Mutating a nanobody against a Paenibacillus phage tail protein

The target is a phage tail protein from Paenibacillus, possibly a single domain of it: MEQEQMNLIMGIGPELQFSADIKKTIRVGTVKQIKEVNELHNDGLIKIKYSLAIGTPEEKEVATAKWVEILNIICIEGFDKEEFEDSIPELMESAVERFLLGQQGAG

The starting binder is a nanobody, numbered sequentially along its chain: EVQLVESGGGLVQAGGSLRLFCAASGFLVISYAIAWLRQAPGKRREWVALISKSGITNYADSVKDRFTISRDNAKNTVSLQMNSLKPEDTAIYFCARLGFISVSLWGQGTQVTVSS

Predicted structure:
Amino acid sequence: MEQEQMNLIMGIGPELQFSADIKKTIRVGTVKQIKEVNELHNDGLIKIKYSLAIGTPEEKEVATAKWVEILNIICIEGFDKEEFEDSIPELMESAVERFLLGQQGAG
Amino acid sequence: EVQLVESGGGLVQAGGSLRLFCAASGFLVISYAIAWLRQAPGKRREWVALISKSGITNYADSVKDRFTISRDNAKNTVSLQMNSLKPEDTAIYFCARLGFISVSLWGQGTQVTVSS
Repeated sequence: MEQEQMNLIMGIGPELQFSADIKKTIRVGTVKQIKEVNELHNDGLIKIKYSLAIGTPEEKEVATAKWVEILNIICIEGFDKEEFEDSIPELMESAVERFLLGQQGAG
Repeated sequence: EVQLVESGGGLVQAGGSLRLFCAASGFLVISYAIAWLRQAPGKRREWVALISKSGITNYADSVKDRFTISRDNAKNTVSLQMNSLKPEDTAIYFCARLGFISVSLWGQGTQVTVSS
């Protein structure tokens, strides 16, 4: 049994970068975790998803907290607000997509 | 050459309707979330409506049930139907291409003036 099989059993996915200084290991998520993360792609959360770009200051704070919560779910090492603020936005989006797609490709 | 161009603004009486258009060039509107925002004189720019890549829409409370955002992928445009207009809707209206946490492209804006 090689390291890749051991990683899958332990729920350990790929390492991804979020900035030059921020690297995280993405989880192979449980059904519950996948469900929570998928809320970012559901119609009921669309306002929160885009509130960082176009929301009021209060909406941006709520959205920031939610995004940090989601990144904490998908990153084994955890993720905090300072790291969120220092991360490249497109890499955070890609990490969420990778987490969701990784569940489909694990065979 | 990547740009957004708004049109359809003008003067309309309170209670009237107006349809704004946002034409995209250099990219496909189906590939991005697109929003309408507005800025009244002396006020901060505020969002009005958005449409996601998958076509899901959302509205600010102040315009809900009066405004409708829609997308025409064949014409590569996004539009905003504005019904039951009020003087408070007077503003410059901008369309915007959204990134994940920021606006990635702004249009130049089109003036809407609602008279009483």

All structures and binding effects described here are computed predictions, not experimental measurements.

The first mutant is I101F+S102Y, in the binder's CDR3 loop. Ile101 rests against target Leu52 and Pro89, while Ser102 only grazes target Ala53. With both mutations introduced, predicted affinity rises. Phe101 keeps the old contacts and adds target Trp67, Phe84, Met92 and Glu93, and Tyr102 lies against Pro89 and Glu90 with a hydrogen bond to Glu93. The larger rings probably cover this mostly nonpolar patch more fully. This mutant becomes the parent sequence, on which further mutations are made.

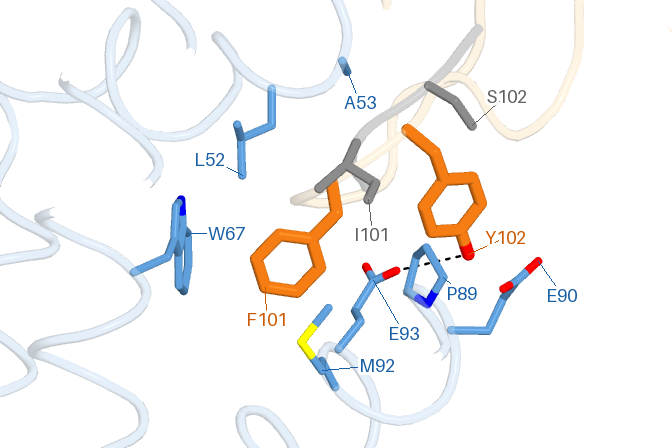
I101F+S102Y near target Leu52, Trp67, Pro89 and Glu93, with old side chains gray, new ones orange and target residues blue. Only one of the repeated predictions is pictured each time, with dashes for its possible hydrogen bonds; some don't hold up in repeat predictions, and the text doesn't count them.

L98F+V103I enlarges two CDR3 residues. Leu98 packs against target Tyr50 and Ile54, and Val103 lightly brushes Ala53 and Ile54. The pair is predicted to be strongly unfavorable for binding. No reliable bound arrangement emerges, so crowding against this target helix is only a guess.

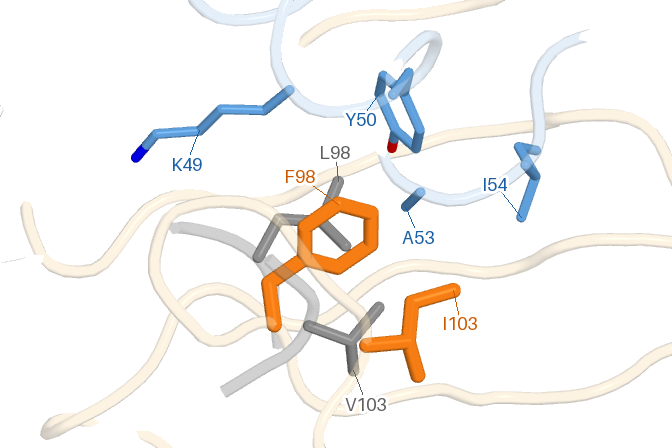
L98F+V103I beside target Tyr50, Ala53 and Ile54.

L98A+V103A shrinks the same two residues, which face target Tyr50, Ala53 and Ile54. Predicted affinity for this variant goes down. Its placement is also uncertain, though alanine would offer less nonpolar surface to bury. The parent sequence keeps Leu98 and Val103.

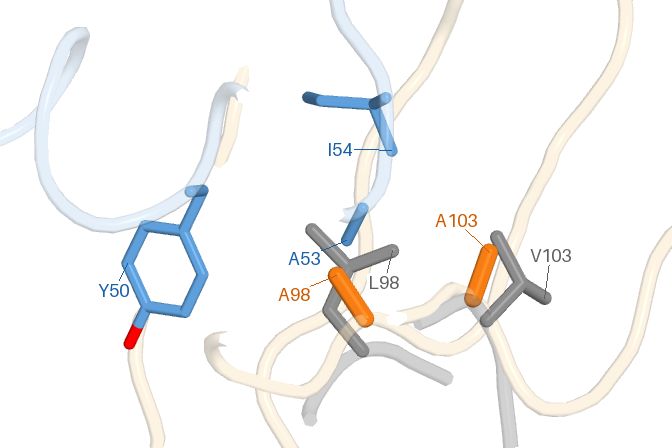
L98A+V103A beside target Tyr50, Ala53 and Ile54.

G99Q adds a side chain in CDR3, where Gly99 makes only glancing contact with target Tyr50, Ala53 and Glu93. In its presence, modelled binding appears enhanced. Gln99 lies against Glu93, and binder Leu50 and Phe100 both pick up contact with target Tyr50. An amide suits an acidic neighbor, and replacing glycine may also steady the loop. G99Q joins the parent sequence.

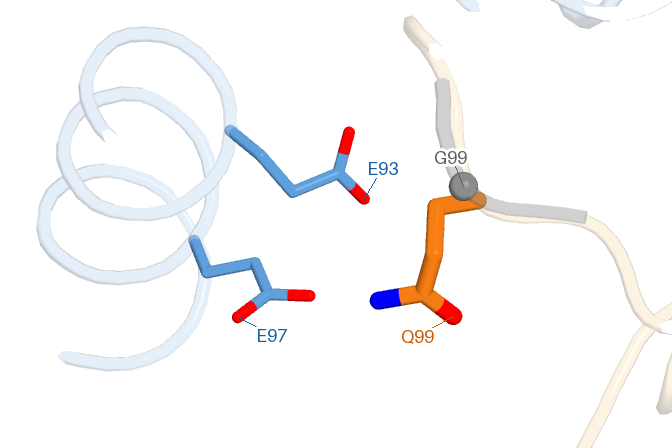
G99Q near target Glu93 and Glu97.

I34F+I56D+N58D alters CDR1 and CDR2. Ile34 has no lasting target contact, while Ile56 and Asn58 both touch target Ile46. The computed verdict is improved binding. Phe34 still makes no steady contact, both aspartates touch Ile46, and Asp58 and binder Leu50 now reach target Lys47. Negative charge near that lysine plausibly helps, but no single mutation can be credited. All three are carried forward.

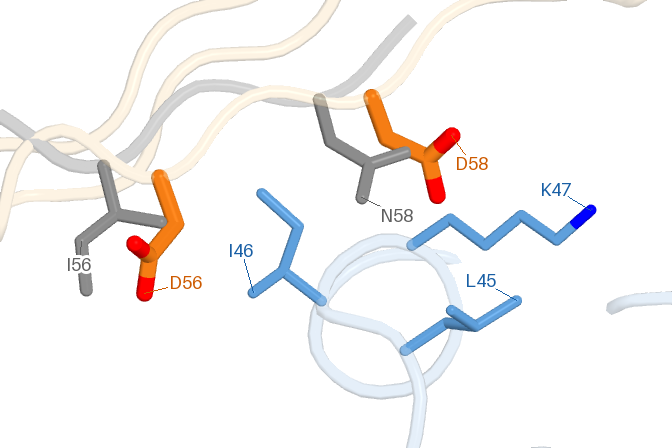
I56D and N58D beside target Leu45, Ile46 and Lys47.

D56I+F100P+Y102R spans CDR2 and CDR3. Asp56 touches target Ile46, and Tyr102 covers target Pro89, Glu90 and Glu93. Phe100 contacts target His41, Tyr50 and Trp67, as well as Glu93, to which its backbone is hydrogen bonded. With these mutations introduced, predicted affinity falls. Ile56 shifts to target Asp43 and Arg102 forms a salt bridge with Glu90, but the backbone bonds from binder positions 100 and 101 to Glu93 disappear. Proline has no amide hydrogen to donate, and the salt bridge apparently cannot offset the combined losses.

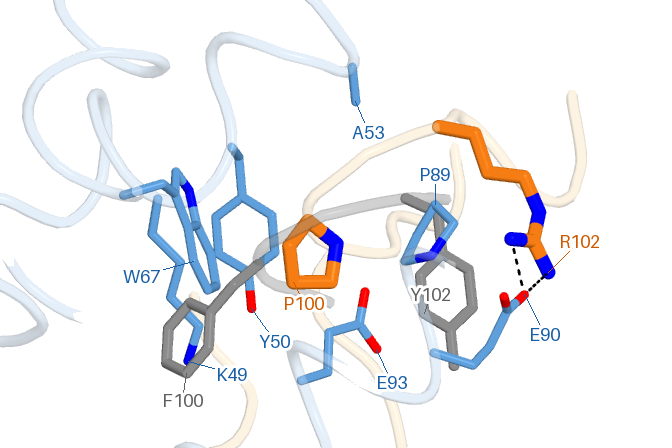
F100P and Y102R near target Tyr50, Trp67, Glu90 and Glu93.

D56N+V103I makes two conservative changes, at Asp56 against target Ile46 and at Val103, which now rests on target Ala53. The combination is predicted to be unfavorable for binding. Asn56 keeps its contact, while Ile103 moves to target Ile54. Either the lost charge or the added bulk could be responsible.

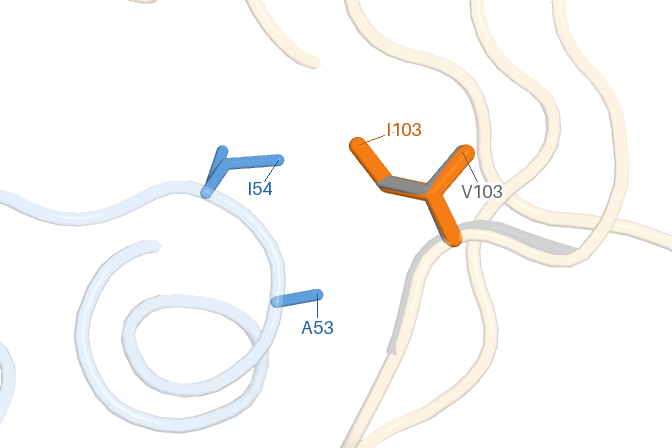
V103I beside target Ala53 and Ile54.

A35Y+F101N pairs a CDR1 mutation with one in CDR3. Ala35 skims target Ile54, whereas Phe101 nestles among target Leu52, Trp67, Phe84, Pro89, Met92, Glu93 and Val96. Predicted affinity for this variant goes down sharply, and no dependable model of the complex results. A small polar asparagine would suit that hydrophobic pocket poorly, although Tyr35 may also interfere.

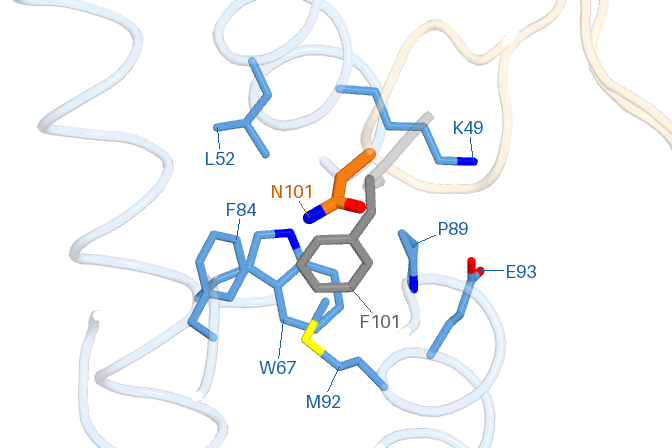
F101N among target Leu52, Trp67, Phe84, Pro89 and Met92.

Y102M replaces the binder ring that covers target Pro89, Glu90 and Glu93. In its presence, modelled binding appears diminished. Met102 retains only Glu90, suggesting that a flexible chain cannot match the broad face of tyrosine.

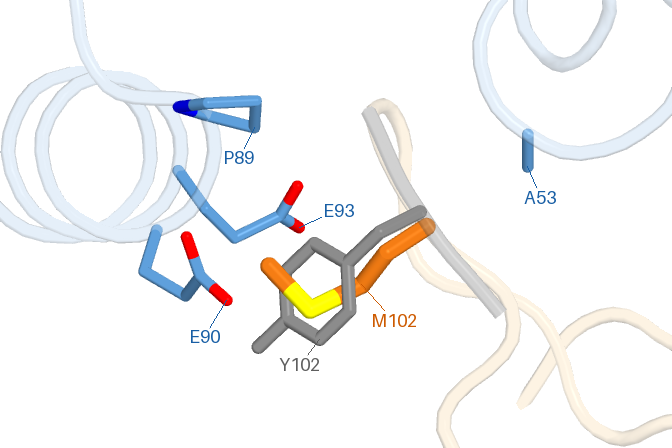
Y102M near target Pro89, Glu90 and Glu93.

A33V enlarges a CDR1 residue that sits against target Tyr50. The computed verdict is greatly reduced binding. Val33 still touches Tyr50, but binder Leu50 loses target Lys47 and binder Asp56 loses target Ile46. The branched side chain may wedge the neighboring CDR2 away from the helix.

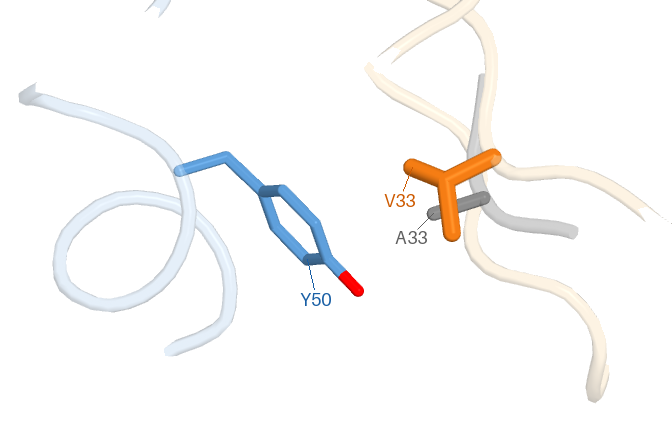
A33V against target Tyr50.

Y102S restores the binder's original serine in place of the ring on target Pro89, Glu90 and Glu93. With it introduced, predicted affinity falls steeply. Ser102 misses all three and merely grazes target Ala53. This isolates one mutation of the first mutant and indicates that Tyr102 matters in its own right.

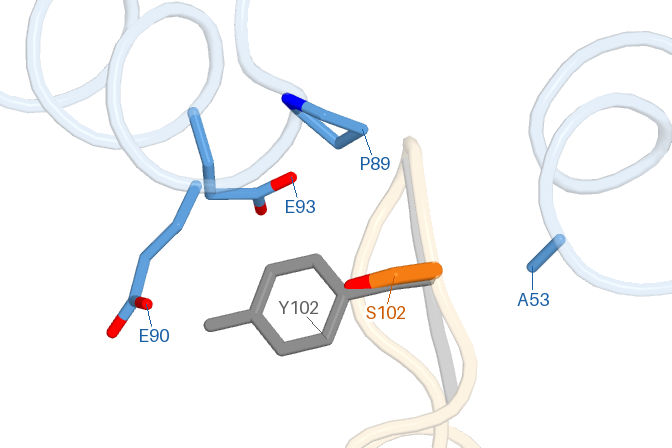
Y102S near target Ala53, Pro89, Glu90 and Glu93.

S52F puts a ring in CDR2, where Ser52 only brushes target Ile46. It is predicted to be highly unfavorable for binding. Phe52 packs against target Ile46 and Tyr50, and binder Asp58 gains a salt bridge with target Lys47. However, binder Trp47 loses Lys47, and binder Leu50 loses both Ile46 and Lys47. The ring seems to make its contacts by displacing more useful ones.

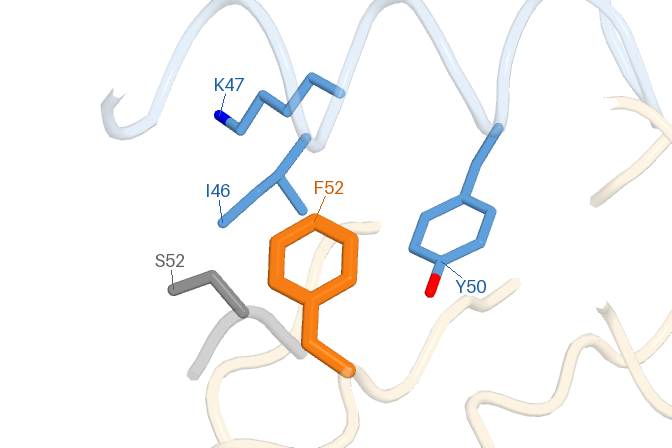
S52F beside target Ile46, Lys47 and Tyr50.

F100Y+F101L+Y102M changes three consecutive CDR3 rings: Phe100 by target His41, Tyr50 and Trp67, Phe101 in the pocket, and Tyr102 over target Pro89 and Glu90. Predicted affinity for this variant goes down markedly. Tyr100 moves to Pro89 and Glu90 and loses its backbone bond to target Glu93. Leu101 keeps its own bond but no longer reaches target Phe84, Met92 or Val96, and Met102 hardly meets the target. An underfilled pocket probably adds to the cost already seen for Y102M.

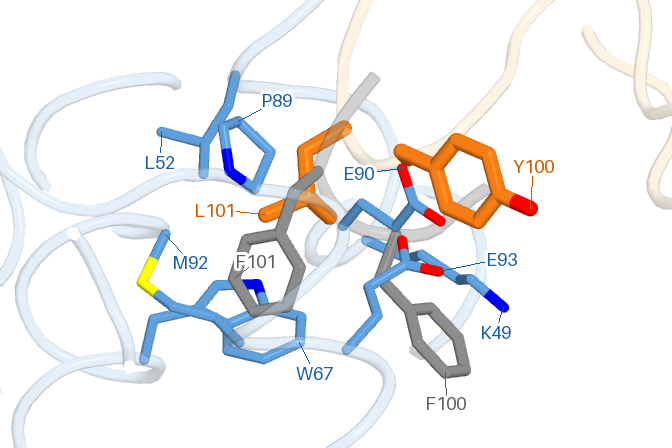
F100Y and F101L near target Leu52, Trp67, Pro89 and Glu93.

D56P+L98F alters binder Asp56, on target Ile46, and binder Leu98, on target Tyr50 and Ile54. In the presence of this pair, modelled binding appears greatly diminished. Pro56 scarcely reaches Ile46. Phe98 keeps the leucine's partners, but binder Gln99 loses target Glu93 and binder Phe100 loses target His41. Both loops may be disturbed, and this mutant cannot apportion the effect.

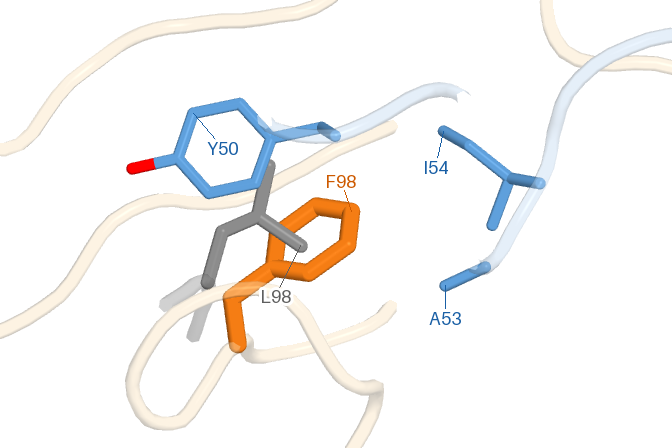
L98F beside target Tyr50, Ala53 and Ile54.

F100G+Y102L removes the binder rings flanking Phe101, one against target His41, Tyr50 and Trp67 and the other over Pro89 and Glu90. The computed verdict is severely reduced binding. Both new residues make only faint contact. Phe101 gains a backbone hydrogen bond with target Ala53, but binder Trp47 loses its hydrogen bond to target Glu59, and binder Leu98 leaves Ile54. With less ring surface and a more flexible loop, the binder probably seats differently.

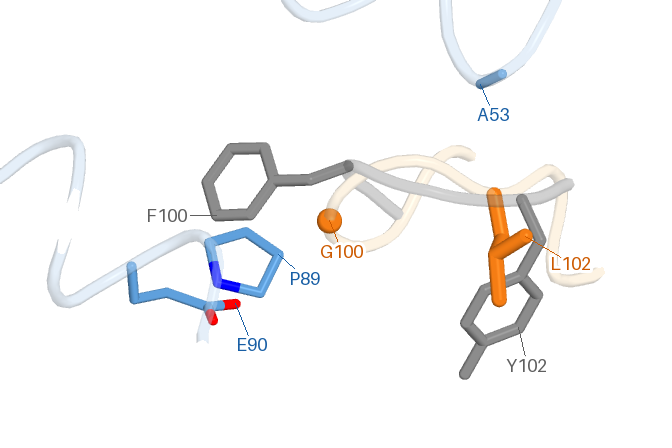
F100G+Y102L near target Ala53, Pro89 and Glu90, with the old binder superimposed on the new pose.

Y102H offers a smaller, more polar ring in place of the tyrosine on target Pro89, Glu90 and Glu93. With it introduced, predicted affinity falls substantially. His102 holds only Glu90, and binder Phe101 loses target Val96. Aromatic character alone seems insufficient, although the contacts do not fully explain why histidine fares worse than methionine.

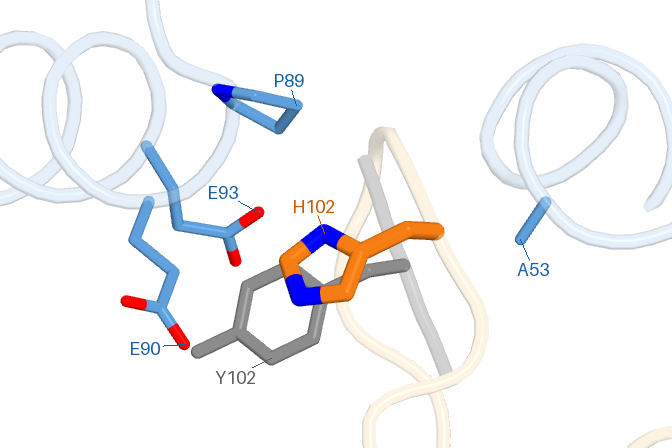
Y102H near target Pro89, Glu90 and Glu93.

L98F alone enlarges the binder leucine resting on target Tyr50 and Ile54. It is predicted to be very unfavorable for binding. Phe98 touches the same residues, but binder Gln99 loses target Glu93, and binder Phe100 loses target His41 and Tyr50 while gaining Glu90. The ring likely pushes CDR3 out of position, which could suffice to explain both double mutants containing it.

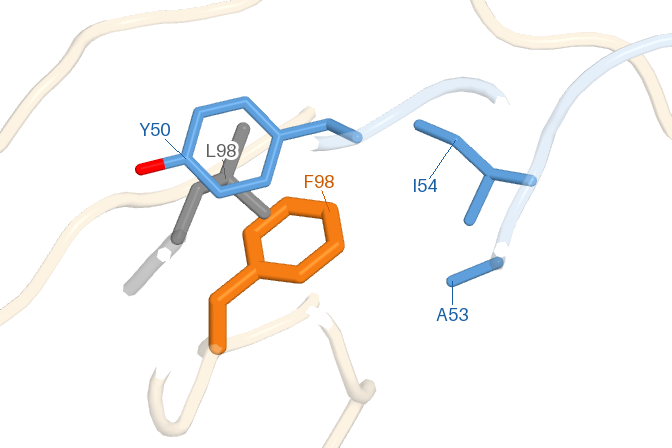
L98F against target Tyr50, Ala53 and Ile54.

The best design is therefore the parent sequence carrying I34F+I56D+N58D+G99Q+I101F+S102Y: EVQLVESGGGLVQAGGSLRLFCAASGFLVISYAFAWLRQAPGKRREWVALISKSGDTDYADSVKDRFTISRDNAKNTVSLQMNSLKPEDTAIYFCARLQFFYVSLWGQGTQVTVSS

Its predicted binding is far better than that of the starting nanobody, though the modelled interface is only moderately certain.

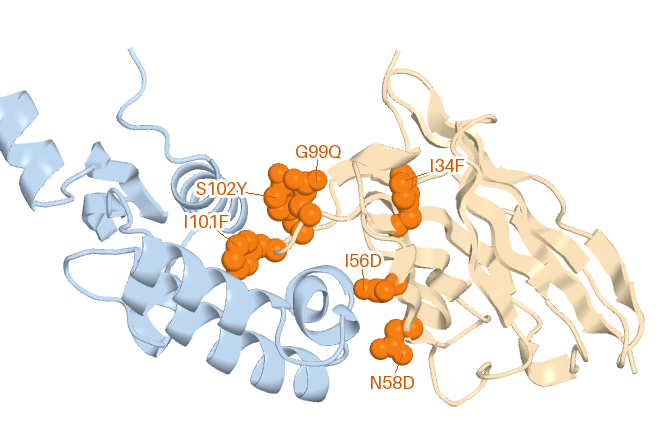
The final complex, with the target pale blue, the binder pale orange and side chains that differ from the start as orange spheres.

For this target, the predictions favor three aromatic residues in the binder's CDR3: Phe100 against target His41, Tyr50 and Trp67, Phe101 in the hydrophobic pocket around Leu52, Trp67, Phe84 and Met92, and Tyr102 across Pro89 and Glu90. Of these, tyrosine at 102 has the most direct support. Target Glu93 anchors the loop, hydrogen bonding with binder Gln99 and the backbone at 100 and 101.

Along the target helix bearing Ile46, Lys47, Tyr50 and Ile54, the predictions favor a close fit, with small binder residues at 33 and 52, leucine at 98, and the unchanged Leu37, Trp47, Leu50 and Val103 completing the surface. Aspartates at binder positions 56 and 58 appear compatible with the region around target Lys47, though they were introduced only together with Phe34. The changes to avoid are added bulk at 33, 52 or 98 and loss of the CDR3 rings, even when a new contact or salt bridge comes in exchange.